# Reshaping a nanobody against FAM72A

The target is FAM72A: MSTSNFKNKCVTQVNCIYCDSLLCTRGMKAVLLADTEIELFSTDMPPNRTVDFVAGCYSTESCKCKLRDIACLKCGNVVGYHVVAPCKPCLLSCNNGHFWMFNSEAVSTINRLDASGLNLLLWGDLPELEGSEDESPDSLSDEEYLR

The starting nanobody, numbered sequentially along its chain: QVQLQESGGGLVQAGGSLRLSCAASGNTDSISWTGWYRQAPGKERELVASIFSSGNTNYADSVKGRFTISRDNAKNTVYLQMNSLKPEDTAVYYCAARRYTGGLLNYLLRRRRLYWGQGTQVTVSS

The predicted pose of the binder on its target:
């Protein structure tokens, strides 16, 4: 397992670009593994009653991960996707372990500040969500590569 | 394609109730989101309520507690029950729906396409 430097990434607030509804307060900037020109914001928890699933499941061309699109609960515009069932190769590869993705073109973001209001909030400042010892998928780049 | 037909508008006294209907026809099996918008004279069209096929709903603050959106999947119809109506609710009400085709194209290029009804007038007299 590799040690991650994701702890230095900013925590972002993610809003729907179409209606400005708050979607998520725990965003992490990332890029799509299959196409690094596609920027995403990933999160480690299901968005709290801000999105809903639309359409059926599909697979990517690059792997057999089972995905499902998510839409803004208010306006219905598609804002990203959920990795419903990662395929075994993708589960074994290094990434940040996030399964909820927002497309950067469908959202607006703001880097969050810490409690002092003076510094950016970093992922390393957040408590661990569930008991996991291995949190460091890729230490060679600050960019997160997602499925 | 999808066609949407609103009905149920009319004139009502303040404090009264109306139920709007939005019947969908055509290629309706991939519609997962339906919304009611309204537009008063001189104002921008605003989203009033929305519903997903899952049953999850959203309401504008101005109508919370007074309006209820619901759906009847068997009839491909979405309803807006409007109670405790106020003169400020006077507007043309429009039904809108989104089709969701899976895969990359829906994801990147066409996710904001709306199908619109013709609108139905609601007038609330004081």
């Amino acid at each position: 397992m590799s040690t991650s430097n994701f702890k230095n990434k900013c925590v972002t607030q993610v809003n729907c670009i179409y209606c400005d509804s708050l979607l998520c307060t725990r965003g992490m900037k990332a890029v799509l593994l299959a196409d690094t020109e596609i920027e995403l914001f990933s999160t480690d928890m299901p968005p709290n009653r801000t999105v809903d699933f639309v359409a059926g499941c599909y697979s990517t061309e690059s792997c057999k991960c089972k995905l499902r699109d998510i839409a803004c609960l208010k306006c219905g515009n598609v804002v990203g996707y959920h990795v419903v069932a990662p395929c075994k190769p993708c589960l074994l590869s290094c990434n940040n372990g996030h399964f909820w993705m927002f497309n950067s073109e469908a959202v607006s973001t703001i880097n969050r500040l810490d409690a002092s209001g003076l510094n950016l909030l970093l992922w390393g400042d957040l408590p661990e969500l569930e008991g996991s010892e291995d949190e460091s998928p890729d230490s060679l780049s600050d960019e997160e590569y997602l499925r | 394609q999808v066609q949407l037909q609103e009905s149920g508008g009319g004139l009502v006294q303040a404090g009264g109730s109306l139920r709007l209907s939005c019947a969908a026809s055509g290629n309706t099996d991939s519609i997962s989101w339906t919304g009611w918008y309204r537009q008063a004279p001189g104002k921008e069209r605003e989203l009033v309520a929305s519903i997903f096929s899952s049953g999850n709903t959203n309401y504008a603050d101005s109508v919370k507690g007074r309006f209820t959106i619901s759906r009847d999947n068997a009839k491909n119809t979405v309803y807006l029950q409007m109670n405790s109506l106020k003169p400020e609710d006077t507007a043309v009400y429009y039904c809108a729906a989104r089709r969701y085709t899976g895969g990359l194209l829906n994801y990147l290029l066409r996710r904001r396409r709306l199908y619109w009804g013709q609108g139905t007038q609601v007038t609330v007299s004081s």

All structures and binding outcomes here are computed predictions, with no assay behind them.

## 1. Y107R

Tyr107, in the binder's CDR3 loop, rests against the target's Val78, Gly80 and Asn103, hydrogen bonding to the last. Could Y107R cost the binder some of its grip?

No, the predicted grip tightens, and this mutant becomes the reference. Arg107 only grazes the target's Leu32, Ile38 and Asn103, so the contacts leave the gain unexplained.

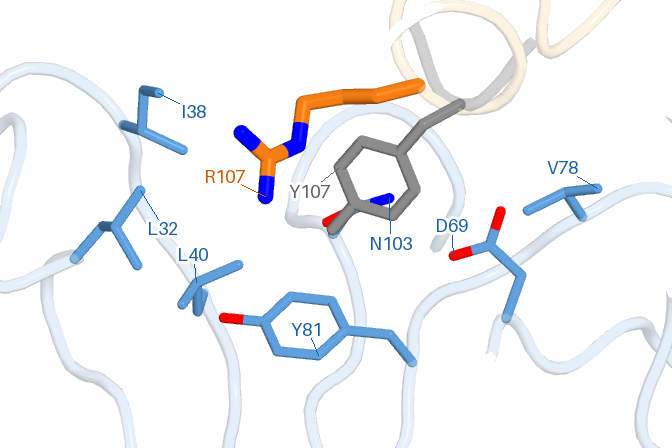
Y107R near the target's Leu32, Ile38 and Asn103, with the old side chain gray, the new one orange and target residues blue. Here and below, any dashes link polar atoms that lie close in one sampled model; the discussion ignores those that don't recur across predictions.

## 2. N56G

In CDR2, Asn56 hydrogen bonds to the target's Asp52. Is N56G likely to gain or lose affinity?

It is likely to lose a great deal, and no reliable binding pose emerges. Glycine removes the amide that pairs with the aspartate and may also loosen the loop.

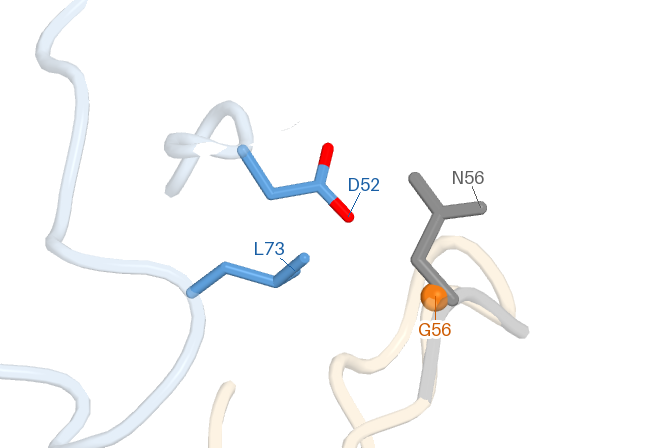
N56G laid onto the reference pose, beside the target's Asp52 and Leu73.

## 3. W33D

Trp33, in CDR1, covers the target's Cys75 and Gly76 and hydrogen bonds to the backbone of its Lys74. Is the effect of W33D positive, negative or null?

Strongly negative, by prediction, with no convincing placement on the target. A small, charged aspartate can probably replace neither the broad indole ring nor its hydrogen bond donor.

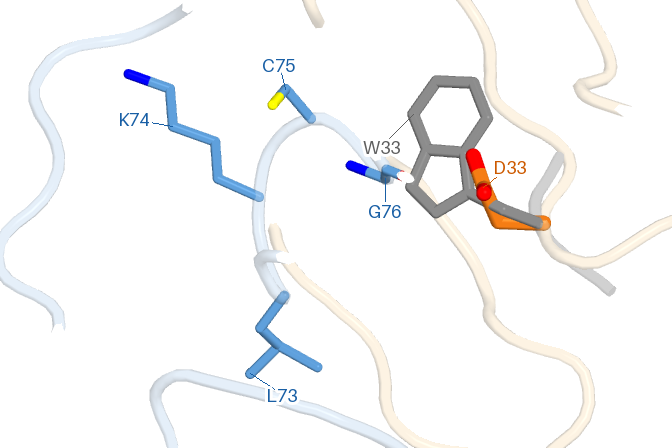
W33D laid onto the reference pose, by the target's Lys74, Cys75 and Gly76.

## 4. G103N

The binder's Gly103, in CDR3, just brushes the target's Tyr58 and Asp69. How does G103N compare with the reference?

It outperforms the reference in predicted affinity and takes its place. The new asparagine lies against the target's Tyr58, plausibly adding surface that glycine lacks, though the binder's Ser32 eases away from the target's Val54.

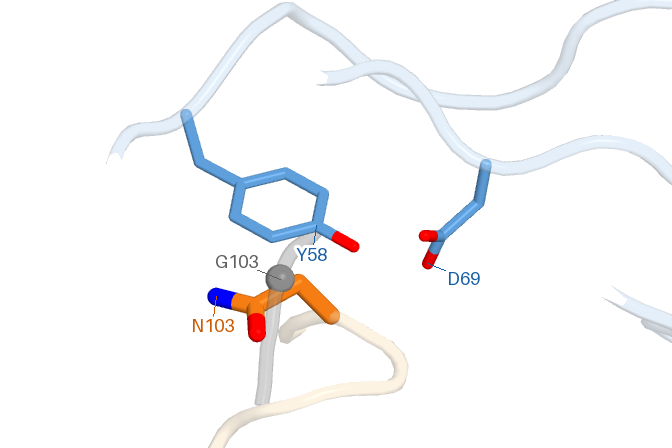
G103N next to the target's Tyr58 and Asp69.

## 5. L104F

Next door, Leu104 nestles against the target's Gly80 and Asn103 while its backbone hydrogen bonds to the target's Asp69. Say we introduce L104F: gain, loss or no real change?

A predicted loss. Phe104 keeps the backbone bond and meets the target's Ile38, Leu40, Tyr81 and Asn103. Despite that wider reach, the rigid ring may fit less comfortably than leucine.

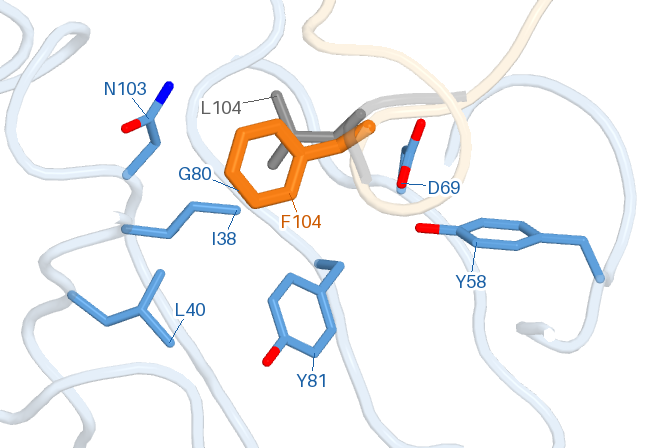
L104F among the target's Ile38, Leu40, Tyr81 and Asn103.

## 6. T57G+R98T+Y100F

Thr57, in CDR2, skims the target's Leu73. In CDR3, Arg98 lies on the target's Gly76 and hydrogen bonds to its Asn77 and Cys75 backbone, while Tyr100 covers the target's Val54 and Val78 and bonds to the Gly76 backbone. Could T57G+R98T+Y100F weaken the hold?

Yes, the modelled hold loosens sharply. Gly57 makes no lasting contact, Thr98 hardly reaches the target, and Phe100 keeps only the valine contacts. The binder's Trp33 also loses its bond. Stripping hydrogen bonds from one stretch of the target is a likely cause, though no single change can be blamed.

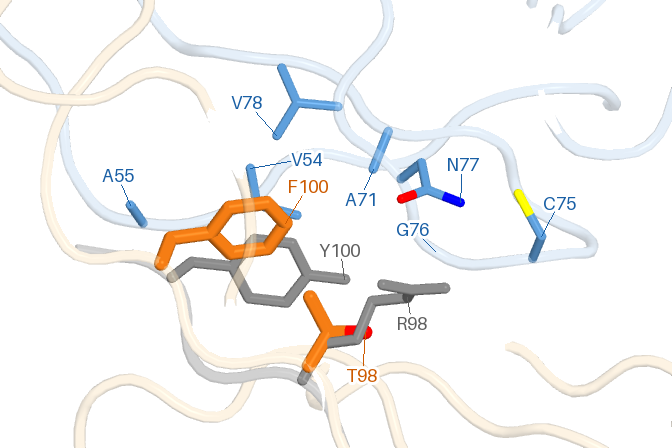
Y100F and R98T near the target's Val54, Cys75, Gly76, Asn77 and Val78.

## 7. S32R+L104A+R112K

Ser32, in CDR1, grazes the target's Val54 and Ala55, and Leu104 meets its Asp69, Gly80 and Asn103. Arg112, in CDR3, forms a salt bridge with the target's Asp69 and leans on its Val78. Should we expect S32R+L104A+R112K to gain or lose affinity?

Expect it to lose affinity. Arg32 reaches the target's Val54, but Lys112 drifts free and Ala104 offers only a backbone bond to the target's Tyr58. The binder's Leu105 also leaves the target's Tyr58 and Tyr81. Thinner CDR3 packing may be responsible, but the changes cannot be separated.

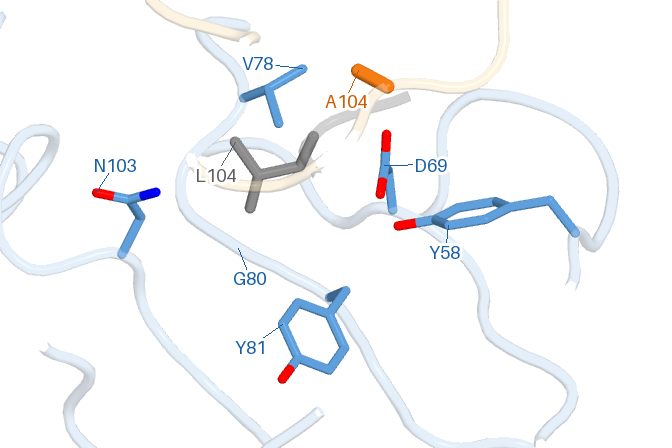
L104A near the target's Tyr58, Asp69, Gly80 and Asn103.

## 8. R107A

In the current reference, the binder's Arg107 has no persistent contact with the target. Is the effect of R107A positive, negative or null?

The predicted effect is heavily negative. Ala107 has no partner either, but the binder's Asn103 and Leu105 both come off the target's Tyr58. Arginine may help indirectly, through loop shape or through attraction to a target with a net negative charge.

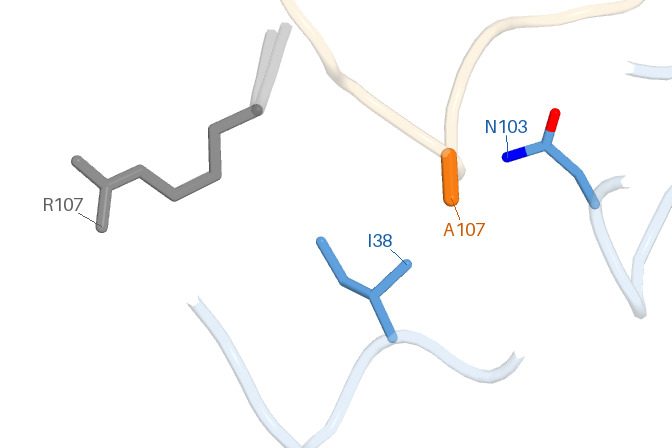
R107A near the target's Ile38 and Asn103, with the old binder laid onto the new pose.

## 9. S50K+F52S+R98K

In CDR2, Ser50 hydrogen bonds to the backbone of the target's Leu73 and Lys74, and Phe52 spans the target's Asp52, Val54 and Ala71 to Leu73. Arg98 holds the target's Cys75 to Asn77. How does S50K+F52S+R98K measure up to the reference?

It falls far short in predicted affinity and finds no dependable pose. Losing the aromatic ring could open a gap, and a long lysine could crowd the serine's site, but neither is tested alone.

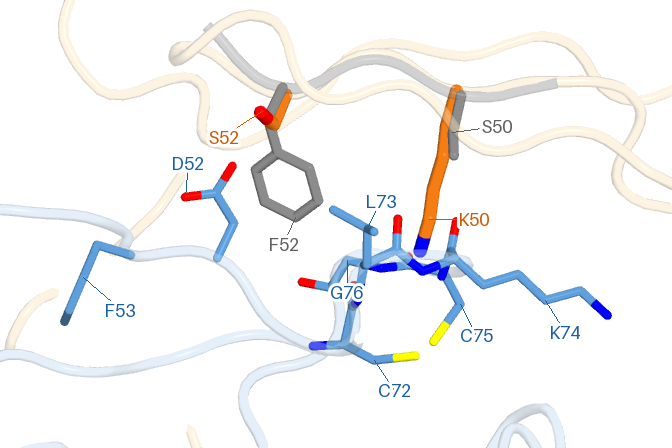
F52S and S50K laid onto the reference pose, near the target's Asp52, Leu73 and Lys74.

## 10. N103P

The binder's Asn103 rests on the target's Tyr58. Suppose we make N103P: gain, loss or no real change?

A large predicted loss. Pro103 still touches that tyrosine, but the binder's Leu105 slips off it, and Tyr100 trades its bond to the target's Gly76 for one to the target's Asp69. Proline's constrained backbone probably reshapes CDR3.

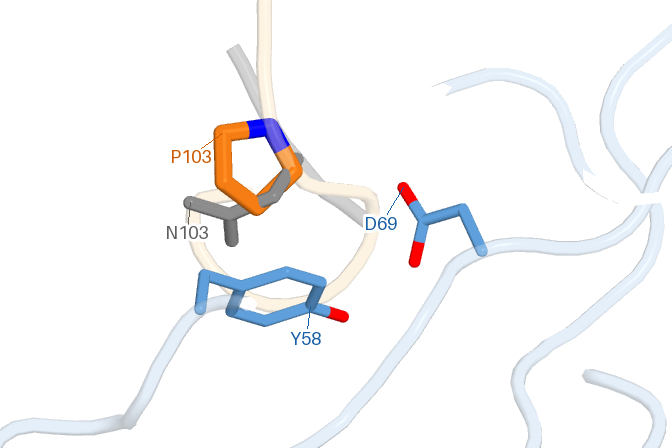
N103P beside the target's Tyr58 and Asp69.

## 11. N56L

Back in CDR2, Asn56 hydrogen bonds to the target's Asp52. Could N56L cost some grip?

Yes, the computed grip loosens, though less than with glycine. Leu56 sits against the target's Asp52 and Leu73 but cannot donate a hydrogen bond. Together, the two substitutions suggest that both size and polarity count here.

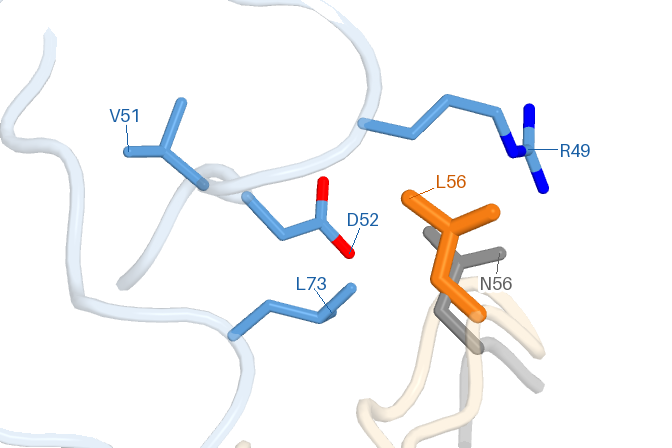
N56L next to the target's Asp52 and Leu73.

## 12. R98K+N103M+L104S

The binder's Arg98 holds the target's Cys75 to Asn77, its Asn103 meets the target's Tyr58, and its Leu104 contacts the target's Asp69, Gly80 and Asn103. Is R98K+N103M+L104S likely to gain or lose affinity?

It is likely to lose heavily. Lys98 reproduces the arginine's contacts, Met103 stays on the target's Tyr58, and both Met103 and Ser104 hydrogen bond to the target's Asp69. The added polar contacts may be poor payment for leucine's packing, although no change is isolated.

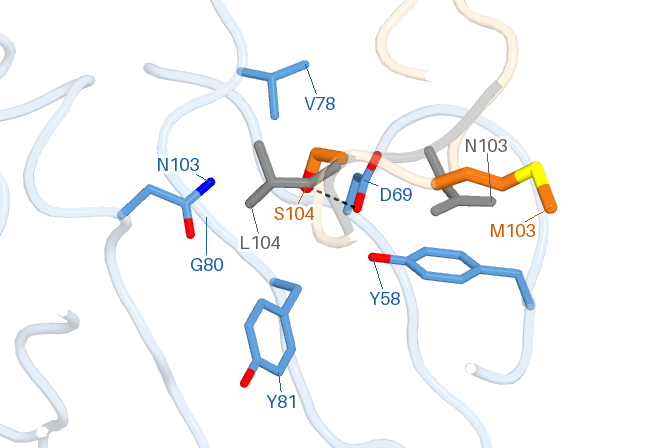
L104S and N103M near the target's Tyr58, Asp69, Gly80 and Asn103.

## 13. R112V

Arg112 pairs with the target's Asp69 and touches its Val78. Is the effect of R112V positive, negative or null?

Essentially null in the prediction, so the reference stands. Val112 keeps the valine contact, and the binder's Arg110 picks up the salt bridge, which may explain the tolerance.

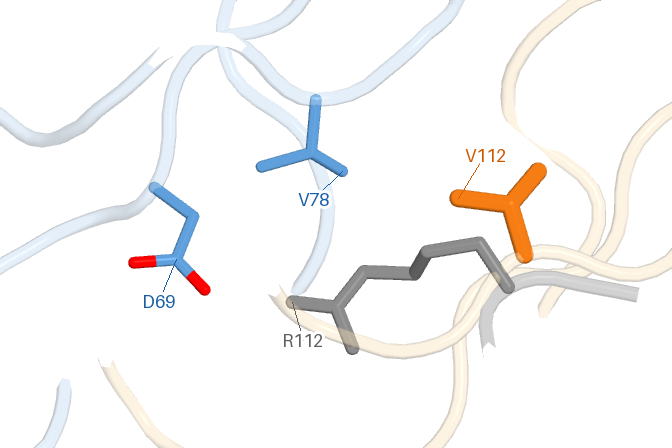
R112V by the target's Asp69 and Val78.

## 14. F52H+S54G+N56G

The binder's Phe52 covers the patch around the target's Ala71 to Leu73, while Ser54 and Asn56 both hydrogen bond to the target's Asp52. Where does F52H+S54G+N56G stand against the reference?

Far below it in predicted affinity, with no credible pose. Both side chains that bonded to the aspartate are gone. Since N56G was already severely damaging alone, this says little about the other two changes.

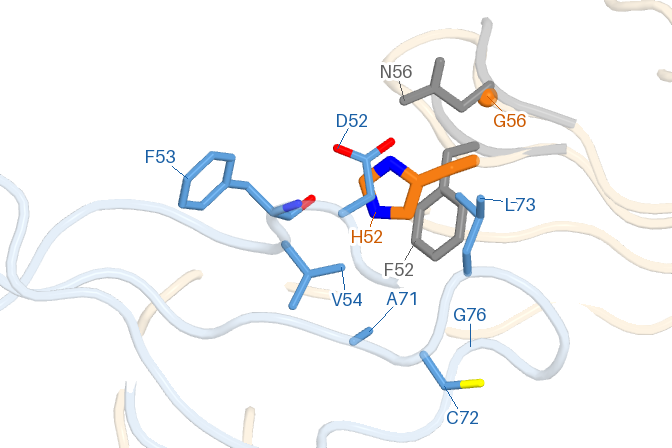
F52H and N56G laid onto the reference pose, near the target's Asp52, Val54 and Leu73.

## 15. S32Y+N58Y+R112S

The binder's Ser32 skims the target's Val54 and Ala55, its CDR2 residue Asn58 leans on the target's Lys74, and its Arg112 meets the target's Asp69 and Val78. Say we engineer in S32Y+N58Y+R112S: gain, loss or no real change?

A predicted gain, and all three changes enter the reference. Tyr32 settles on the target's Val54 and hydrogen bonds to its Gly76 backbone, while the binder's Tyr100 gives up its own bond there and shifts toward the target's Ala55. The binder's new Tyr58 stays on the target's Lys74, and Ser112 lets go. The added aromatic surface may help, but the credit belongs to the set.

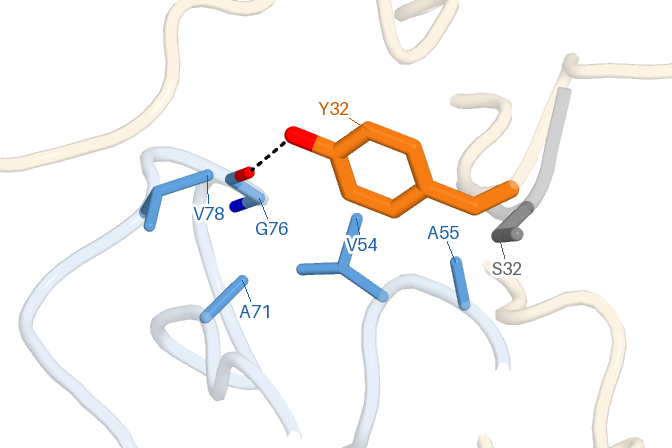
S32Y near the target's Val54, Ala55 and Gly76.

## 16. L109D

Leu109, in CDR3, touches the target's Asn103 and the helical Ala106. Could L109D loosen the grip?

No, the predicted grip stays about as before, and leucine is kept. Asp109 makes no lasting contact, while the binder's Arg110 gains a hydrogen bond to the target's Tyr58. The leucine's packing appears dispensable.

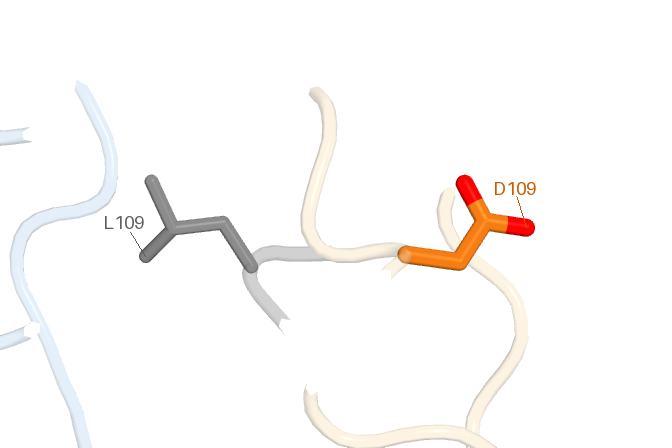
L109D with the old binder laid onto the new pose, and no target residue close enough to draw.

## 17. R110T

Arg110, also in CDR3, forms a salt bridge with the target's Asp69. Is R110T likely to gain or lose affinity?

Likely neither, so the reference is unchanged. Thr110 has no regular partner, suggesting that the bridge adds little, perhaps because water competes well for both charges.

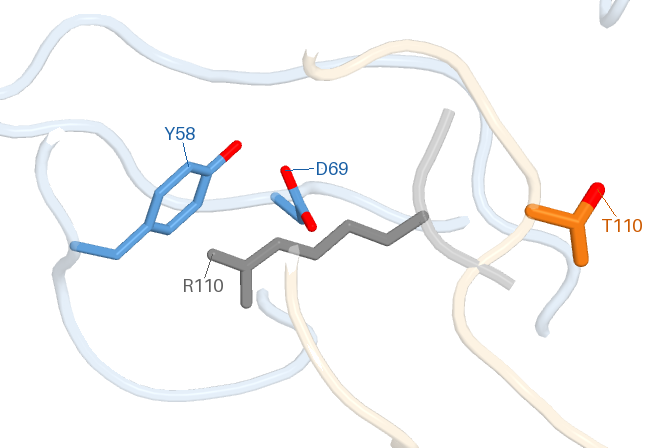
R110T near the target's Tyr58 and Asp69.

## 18. L108S

Leu108, in the same loop, lies against the target's Ile38. Is the effect of L108S positive, negative or null?

About null, by prediction, and leucine stays. Ser108 loses the contact, which is probably peripheral to the interface.

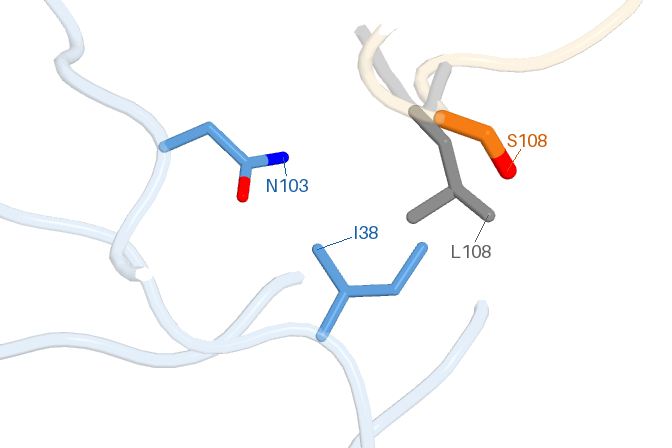
L108S near the target's Ile38 and Asn103.

## What FAM72A asks of a binder

The best design is mutant 15, carrying S32Y+N58Y+G103N+Y107R+R112S. It is predicted to bind far better than the starting nanobody, with a confidently modelled interface.

Its sequence is: QVQLQESGGGLVQAGGSLRLSCAASGNTDSIYWTGWYRQAPGKERELVASIFSSGNTYYADSVKGRFTISRDNAKNTVYLQMNSLKPEDTAVYYCAARRYTGNLLNRLLRRSRLYWGQGTQVTVSS

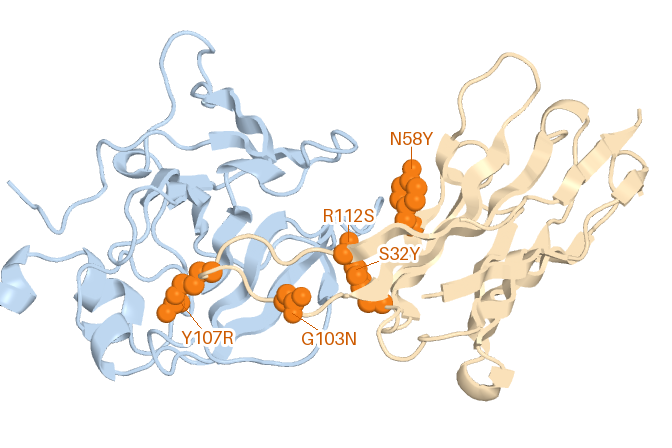
The final complex, with the target pale blue, the binder pale orange and side chains that differ from the start as orange spheres.

The predictions favor a binder that covers the target's Ala71 to Asn77 with aromatic rings and offers hydrogen bond donors to the backbone there. The binder's Trp33, Ser50, Phe52 and Arg98 do this, with Tyr32 and Tyr100 on the target's Val54 and the binder's Tyr58 on the target's Lys74. Of these positions, only 33 is tested alone. The target's Asp52 favors polar partners, supplied by the binder's Ser54 and Asn56.

In CDR3, the predictions favor asparagine at 103, leucine at 104 and arginine at 107, even where direct contacts do not explain the preference. Binder positions 108, 109, 110 and 112 each tolerate the single substitution tried, so their contacts, including the salt bridges to the target's Asp69, look optional one at a time.

The predictions disfavor aspartate at binder position 33, glycine or leucine at 56, proline at 103, phenylalanine at 104, and alanine or a return to tyrosine at 107.